A tryptophan, the only one in the bacterial antitoxin HicB, marks the site targeted here. It lies on a helix, beside a set of strands bearing both acidic and hydrophobic side chains.

Target sequence: MKKDFKYYLKLKYTERIKRNSDGSYFAEIEELPGCMTEADTKEQVLQMLEDAKRDWLEVALKRKIAVPEPSVDDYSGKFNVRMPKFLHRNLAYRAKSEGVSLNTLISTTLANAIKQ

Starting minibinder: MSEEEEEKEIKETLKVFAPLIKEAMSTSDPERKEEIEERMQEILDEVLNPLLALVAVSLMRQLKTGNPSGIERFIKQMAERLQ

In silico complex, binder last:
């Protein structure tokens, strides 16, 4: 089945709305990075968010950028990890020696460690 | 490209856009506003980073329809949300 603009437009993305200190509203679609807007009223911000979603999807599809689907899964795949400096250095050296990115080495290593 | 390098590129791109956005939102001259928007579009067309391209879409829409008094806060929030 072809996943086109109409397919993604119907998906139930997570909308987040935050009231700013000056009374205006900020809104975003959590699963679509950079899909954000701001307006003076709640009604305006929801309308503008729908418009921003349409534009986001059009550009992403035109540029063949992978469009995330809402989930199933609340995890973005990105998070920060704090570690000792010596471990960070050893991981970087090992990634360089294996010819892969640091992210790839860490992901592969973690995947191996948690299988089961 | 590392996440730190990507985040830095996004922040630097937003810094280039901030003065352009301020002028576009404060000018009463429609020709000047369109000229600024075209300049921003030219810069974005050269951006290869997919996330920056998508951030730019929301930013350009905000310029066309958003409240000018909040544009600096909006840019700051975009930068924070994109980490």
């Amino acid at each position: 089945m072809k996943k086109d603009f109409k397919y993604y437009l119907k998906l139930k993305y997570t909308e987040r709305i935050k009231r700013n200190s000056d009374g205006s509203y900020f809104a975003e679609i959590e699963e679509l990075p950079g899909c954000m807007t701001e307006a003076d009223t709640k009604e305006q911000v929801l309308q503008m968010l729908e418009d921003a979603k349409r534009d986001w999807l059009e550009v992403a599809l035109k540029r063949k950028i992978a469009v995330p689907e809402p989930s199933v899964d609340d995890y973005s795949g990105k998070f920060n990890v704090r570690m000792p400096k010596f471990l960070h250095r050893n991981l970087a050296y090992r990634a360089k020696s294996e010819g892969v990115s640091l992210n790839t080495l860490i992901s592969t290593t973690l995947a191996n460690a948690i299988k089961q | 490209m590392s996440e730190e390098e990507e985040e830095k590129e996004i922040k630097e791109t937003l810094k280039v856009f901030a003065p352009l956005i301020k002028e576009a939102m404060s000018t009463s001259d429609p020709e000047r506003k369109e000229e600024i928007e075209e300049r921003m579009q030219e810069i974005l067309d050269e951006v290869l980073n997919p996330l920056l391209a998508l951030v730019a879409v929301s930013l350009m829409r905000q310029l066309k329809t958003g409240n000018p008094s909040g544009i600096e806060r909006f840019i700051k929030q975009m930068a924070e949300r994109l980490q």

All structures here, and all verdicts on binding, come from computation rather than measurement. The binder lays helix 3 against the target's helix around Trp56, and helix 4 across its strands. Each mutant is made from, and compared with, the best binder so far, the incumbent.

Is G70N/Q77R favourable or unfavourable for binding? It is predicted to be favourable and becomes the incumbent. In helix 4, Arg77 keeps glutamine's contacts with target Asn20 and Phe26, loses a hydrogen bond to Lys18, and takes over a salt bridge to Glu38 from the binder's Arg73. Asn70 only grazes target Glu38 and Asp40. Neither substitution can be credited alone.

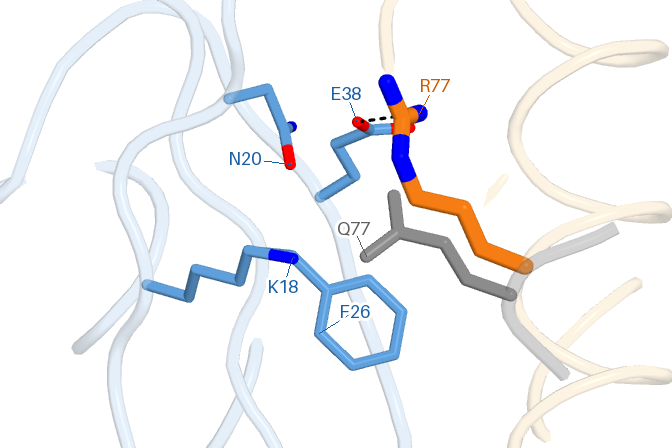
Q77R near target Lys18, Asn20, Phe26 and Glu38, with the old side chain gray, the new one orange and target residues blue. Here and below, any dashes link polar atoms that lie close in one sampled model; some don't hold up in repeat predictions, and the text doesn't count them.

Would L54K/Q62E/R77K/R81Y bind better or worse than the incumbent? Far worse, by prediction, with no reliable pose. Leu54 in helix 3 normally nestles among target Trp56, Val59, Ala60 and Ile65, where lysine's charge would be costly to bury. Glu62 would also face the target's acidic Glu38.

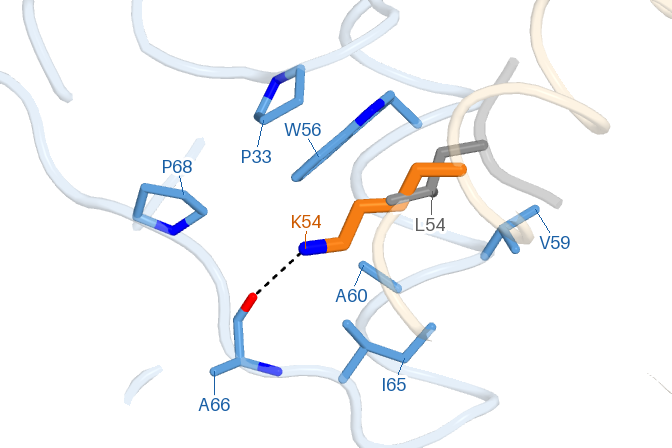
L54K beside target Trp56, Val59, Ala60 and Ile65.

How does E46F/Q62R/M78W/R81I change affinity? It probably lowers it sharply, and the complex cannot be modelled with confidence. Gln62 hydrogen-bonds to the backbone of target Glu38, while Met78 and Arg81 rest on target Met36. Bulkier residues at 62 and 78 may not fit; Glu46 has no steady contact to lose.

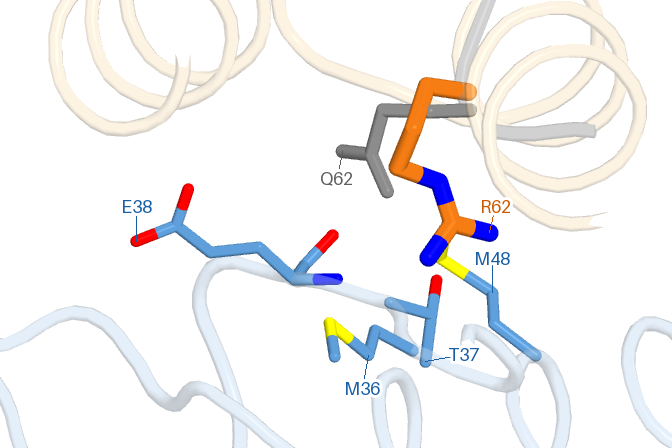
Q62R, overlaid on the earlier pose, near target Met36, Thr37, Glu38 and Met48.

What does P50D/T65Y/R77H/R81Y mean for binding? Enhanced binding is predicted, and this mutant takes over. Asp50 keeps proline's contact with target Ile65 and adds a salt bridge to Arg63. His77 stays on target Phe26 and hydrogen-bonds to Glu38, while Tyr65 makes no lasting contact.

Arg81 paired with target Glu28 but lay near the positive Arg16 and Lys18. Tyr81 instead covers target Pro33, Gly34 and Met36 and hydrogen-bonds to the Gly34 backbone. Relieved repulsion and new packing plausibly help, though the credit is shared.

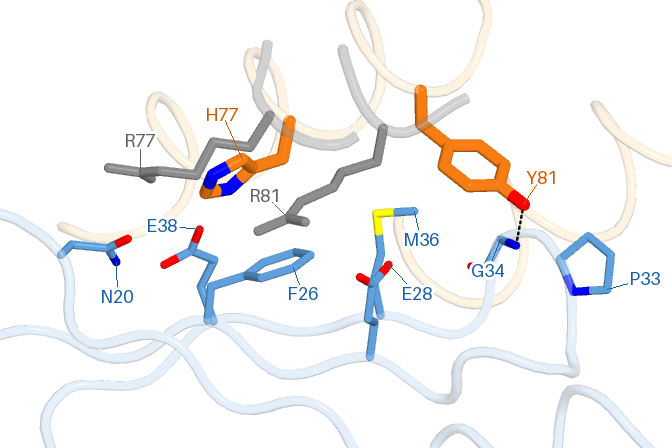
R81Y and R77H with target Phe26, Glu28, Pro33, Gly34, Met36 and Glu38.

Is R73Q/Y81K favourable or unfavourable? Unfavourable, in the model. In helix 4, Gln73 exchanges a salt bridge with target Asp22 for hydrogen bonds to Ser24 and Glu38. Lys81 pairs with target Glu28 but abandons Pro33 and Gly34, suggesting that a charge pair may not replace the ring.

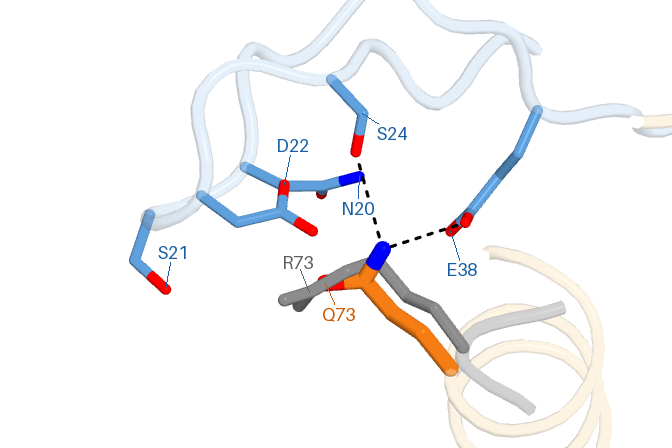
R73Q near target Asn20, Asp22, Ser24 and Glu38.

Would L54R/R61E/N70E/F74M bind better or worse? Much worse is the prediction, and no dependable pose emerges. Arg61 pairs with target Asp51 and Asp55, and Asn70 now hydrogen-bonds to Asp40, so both glutamates would meet like charges. The mutant also puts a charge at hydrophobic position 54 and removes the Phe74 ring from target Met36.

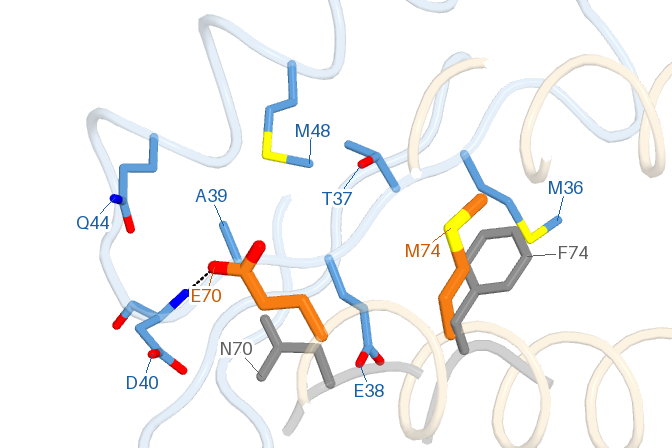
N70E and F74M near target Met36, Thr37, Glu38, Ala39 and Asp40.

How does V47M/V57H/Q62L/G66V affect affinity? It is expected to fall steeply, with the binder's placement left uncertain. Leu62 cannot make glutamine's hydrogen bonds to target Thr37 and Glu38. Histidine may crowd target Asp55 and Val59, where Val57 sits, and the loop residues Val47 and Gly66 also grow, so blame is hard to assign.

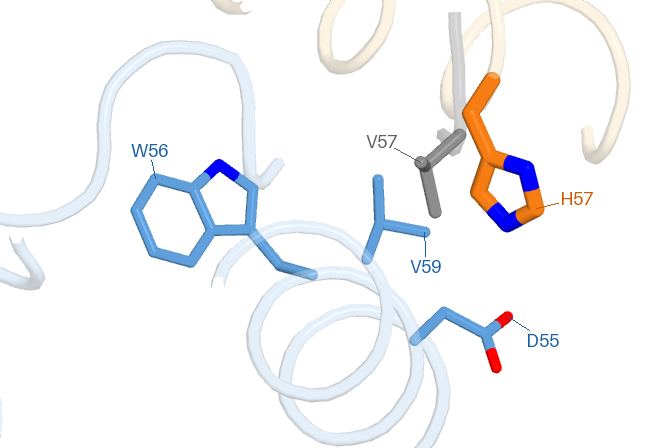
V57H beside target Asp55, Trp56 and Val59.

What is the consequence of D50E/R73N? Predicted binding is about unaltered, and the incumbent stays. Glu50 still touches target Ile65 but loses the bridge to Arg63. Asn73 replaces the bridge to target Asp22 with hydrogen bonds to Asp22 and Ser24. Neither salt bridge appears essential, although the substitutions could offset each other.

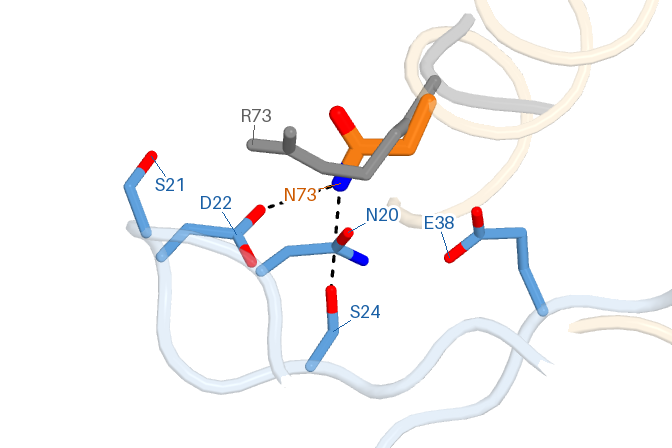
R73N near target Asp22, Ser24 and Glu38.

Does R73Y/Y81S favour binding? No, it is predicted to be unfavourable. Tyr73 lies against target Asn20 and Asp22 and hydrogen-bonds to Ser21. Little Ser81 bonds to target Glu28 but leaves the Pro33, Gly34 and Met36 patch. Since position 73 has tolerated change, losing Tyr81 is the likelier cause, here and in R73Q/Y81K.

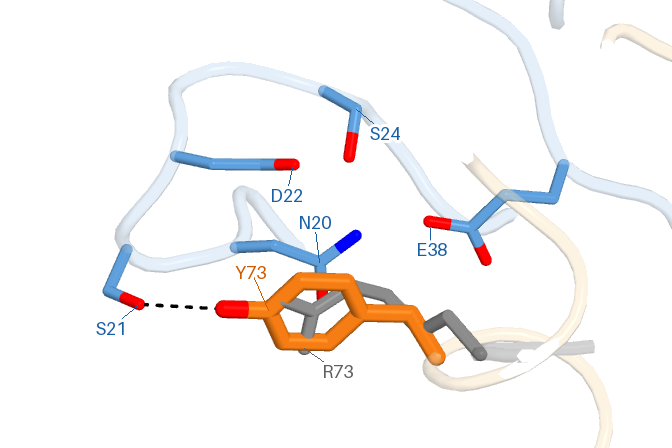
R73Y near target Asn20, Ser21 and Asp22.

Would D50F/F74L bind better or worse than the incumbent? Far worse in the model, which finds no convincing pose. Phe50 puts a large ring where aspartate meets target Arg63, and Leu74 removes a flat ring from target Met36, Thr37 and Glu38. Either could spoil the fit.

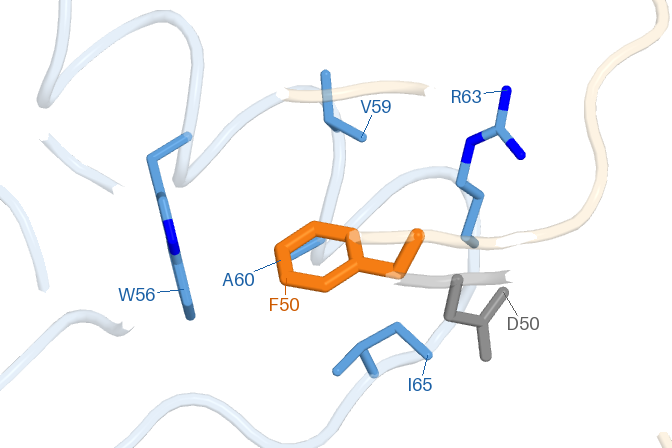
D50F near target Arg63 and Ile65.

How does G66L change affinity? It probably lowers it greatly. Gly66, in the loop after helix 3, only brushes target Met48. Leucine presses against that residue, while the binder's Arg61 loses target Asp51 and its Ser58 stops packing on Met36. The added bulk may shift the helix, or the loop may need glycine's flexibility.

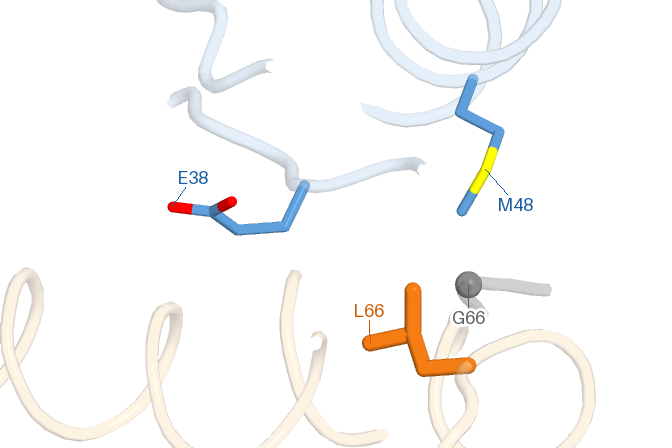
G66L near target Glu38 and Met48, with the old binder overlaid on the new pose.

What does V57A do to binding? Predicted binding is enhanced, making this the new incumbent. Ala57 in helix 3 keeps valine's contact with target Asp55 but no longer reaches Val59. Contacts are only lost, so they do not explain the gain. Alanine's stronger preference for helices may contribute.

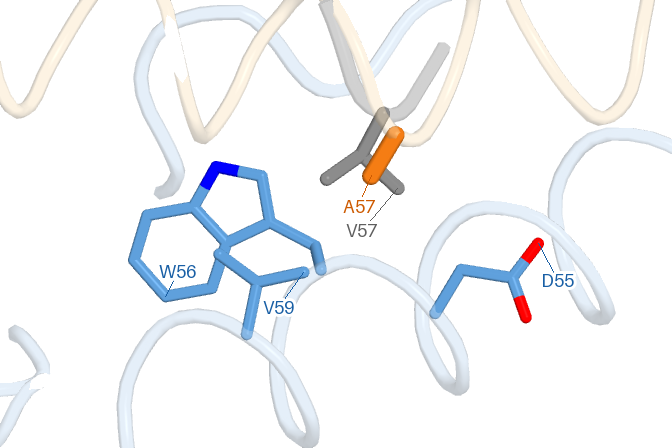
V57A beside target Asp55, Trp56 and Val59.

Is D50L/N67H favourable or unfavourable? Strongly unfavourable, by prediction, with no trustworthy pose. Leu50 cannot pair with target Arg63, and His67 may disturb the loop's hydrogen bond to target Asp40. Because proline and glutamate at 50 both dock without the salt bridge, its loss alone seems an insufficient explanation.

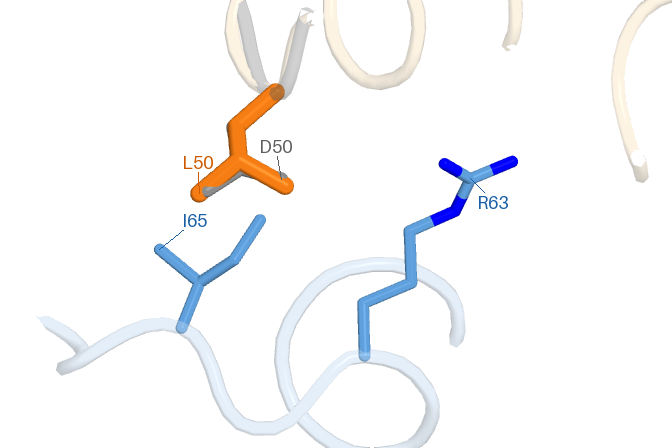
D50L near target Arg63 and Ile65.

Would N70R bind better or worse? Much worse, the model says. Arg70 forms salt bridges with target Asp22 and Asp40, but gives up asparagine's close packing on Glu38 and Ala39, and the binder's Arg73 loses its packing on Glu38. A compact fit may matter more here than complementary charge, though the contacts hardly explain so large a drop.

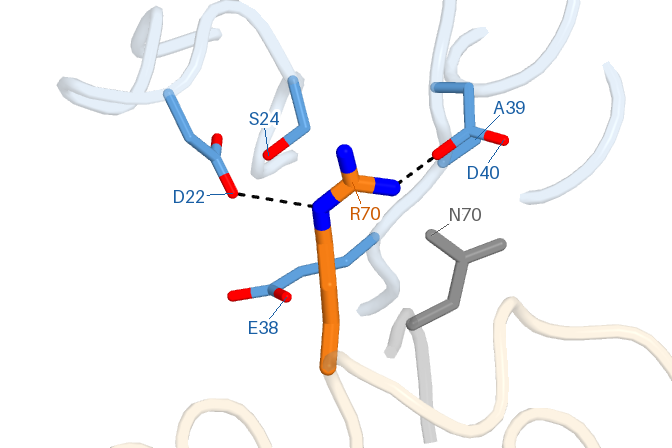
N70R among target Asp22, Ser24, Glu38, Ala39 and Asp40.

How does A18V/R61T alter affinity? It probably leaves it unchanged, so the incumbent stands. Position 18 in helix 1 has no steady target contact either way. Thr61 touches target Asp51 and Ala52 and hydrogen-bonds to Asp55, apparently standing in for arginine's salt bridge.

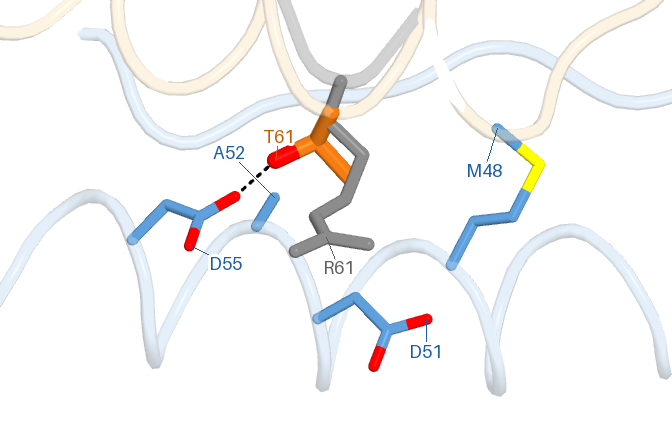
R61T near target Asp51, Ala52 and Asp55.

What follows for binding from V47G/D50G/A57E/F74Y? A large reduction is predicted, and docking becomes unreliable. The glycines may loosen the stretch that holds target Arg63, while Glu57 would face the target's Asp55. Tyr74 adds a hydroxyl where phenylalanine lies against target Met36 and Thr37. These effects cannot be separated.

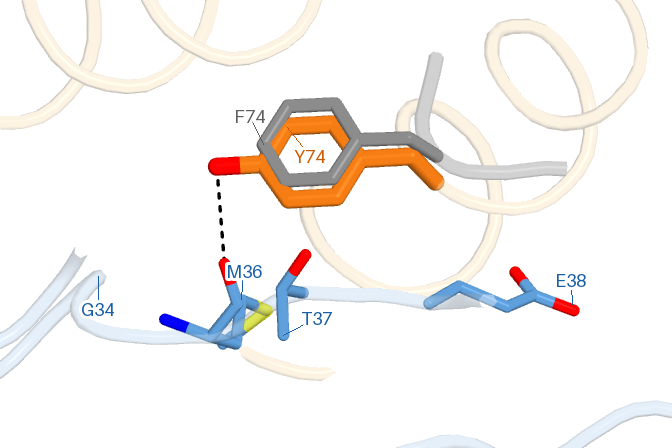
F74Y near target Gly34, Met36, Thr37 and Glu38.

Is N70D/F74R favourable or unfavourable? It is computed to be highly unfavourable, without a credible pose. Asp70 would bring a negative charge to target Asp40, and Arg74 replaces the ring on target Met36 and Thr37 with a flexible, charged chain.

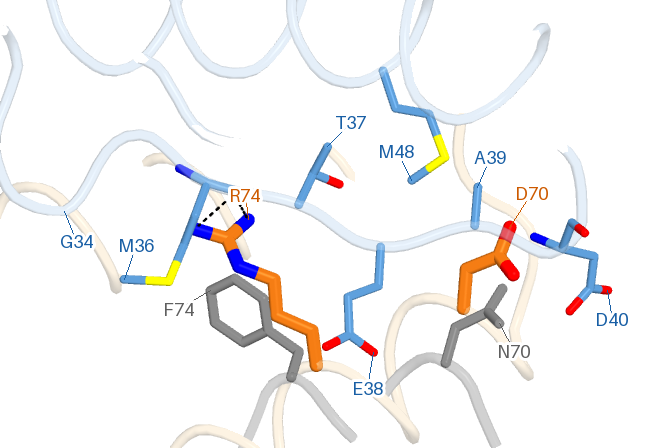
N70D and F74R near target Met36, Thr37, Glu38 and Asp40.

Would N70D alone bind better or worse than the incumbent? Worse, by prediction. Asp70 still packs against target Glu38 and Ala39, but asparagine's hydrogen bond to Asp40 gives way to a meeting of like charges. This milder loss implies that F74R deepens the damage in the double mutant.

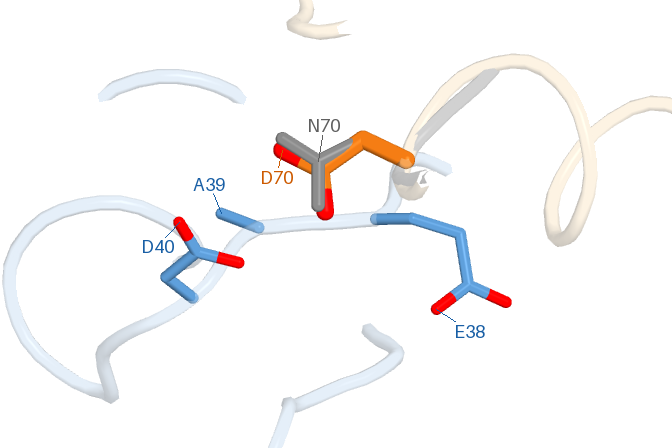
N70D beside target Glu38, Ala39 and Asp40.

The best design overall carries P50D/V57A/T65Y/G70N/Q77H/R81Y. It has a confidently modelled interface and is predicted to bind far better than the start.

Final binder: MSEEEEEKEIKETLKVFAPLIKEAMSTSDPERKEEIEERMQEILDEVLNDLLALVAASLMRQLKYGNPSNIERFIKHMAEYLQ

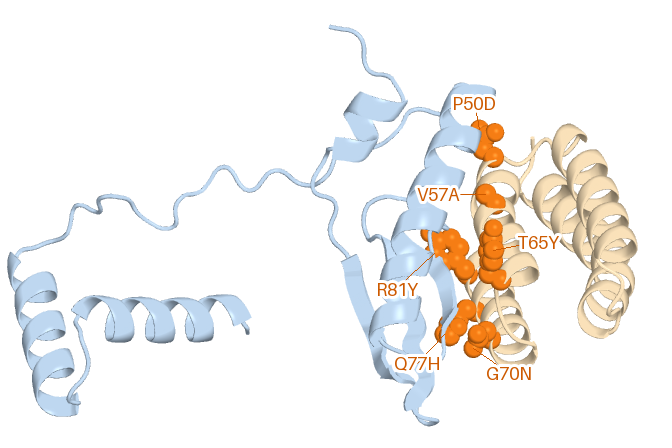
The final complex, with the target pale blue, the binder pale orange and side chains that differ from the start as orange spheres.

The predictions favour a binder that covers the target's hydrophobic patches: Leu54 against Trp56 and its neighbours, Phe74 on Met36 and Thr37, and Tyr81 over Pro33, Gly34 and Met36. Polar side chains secure the strand edge and adjoining loops, with Ser58 bonding to the backbone of target Gly34 and Met36, Gln62 to Thr37 and Glu38, His77 to Glu38, and Asn67 and Asn70 to Asp40. Much of this evidence comes from combined substitutions or from contacts alone.

Single substitutions give the clearest guidance, favouring alanine at binder position 57, glycine at 66 and neutral asparagine at 70. Positions 61 and 73 appear to accept smaller hydrogen-bonding residues, and 50 accepts either acid. The predictions argue against charge at 54 or 74, bulk at 66, a long side chain at 70, and acids facing the target's aspartates.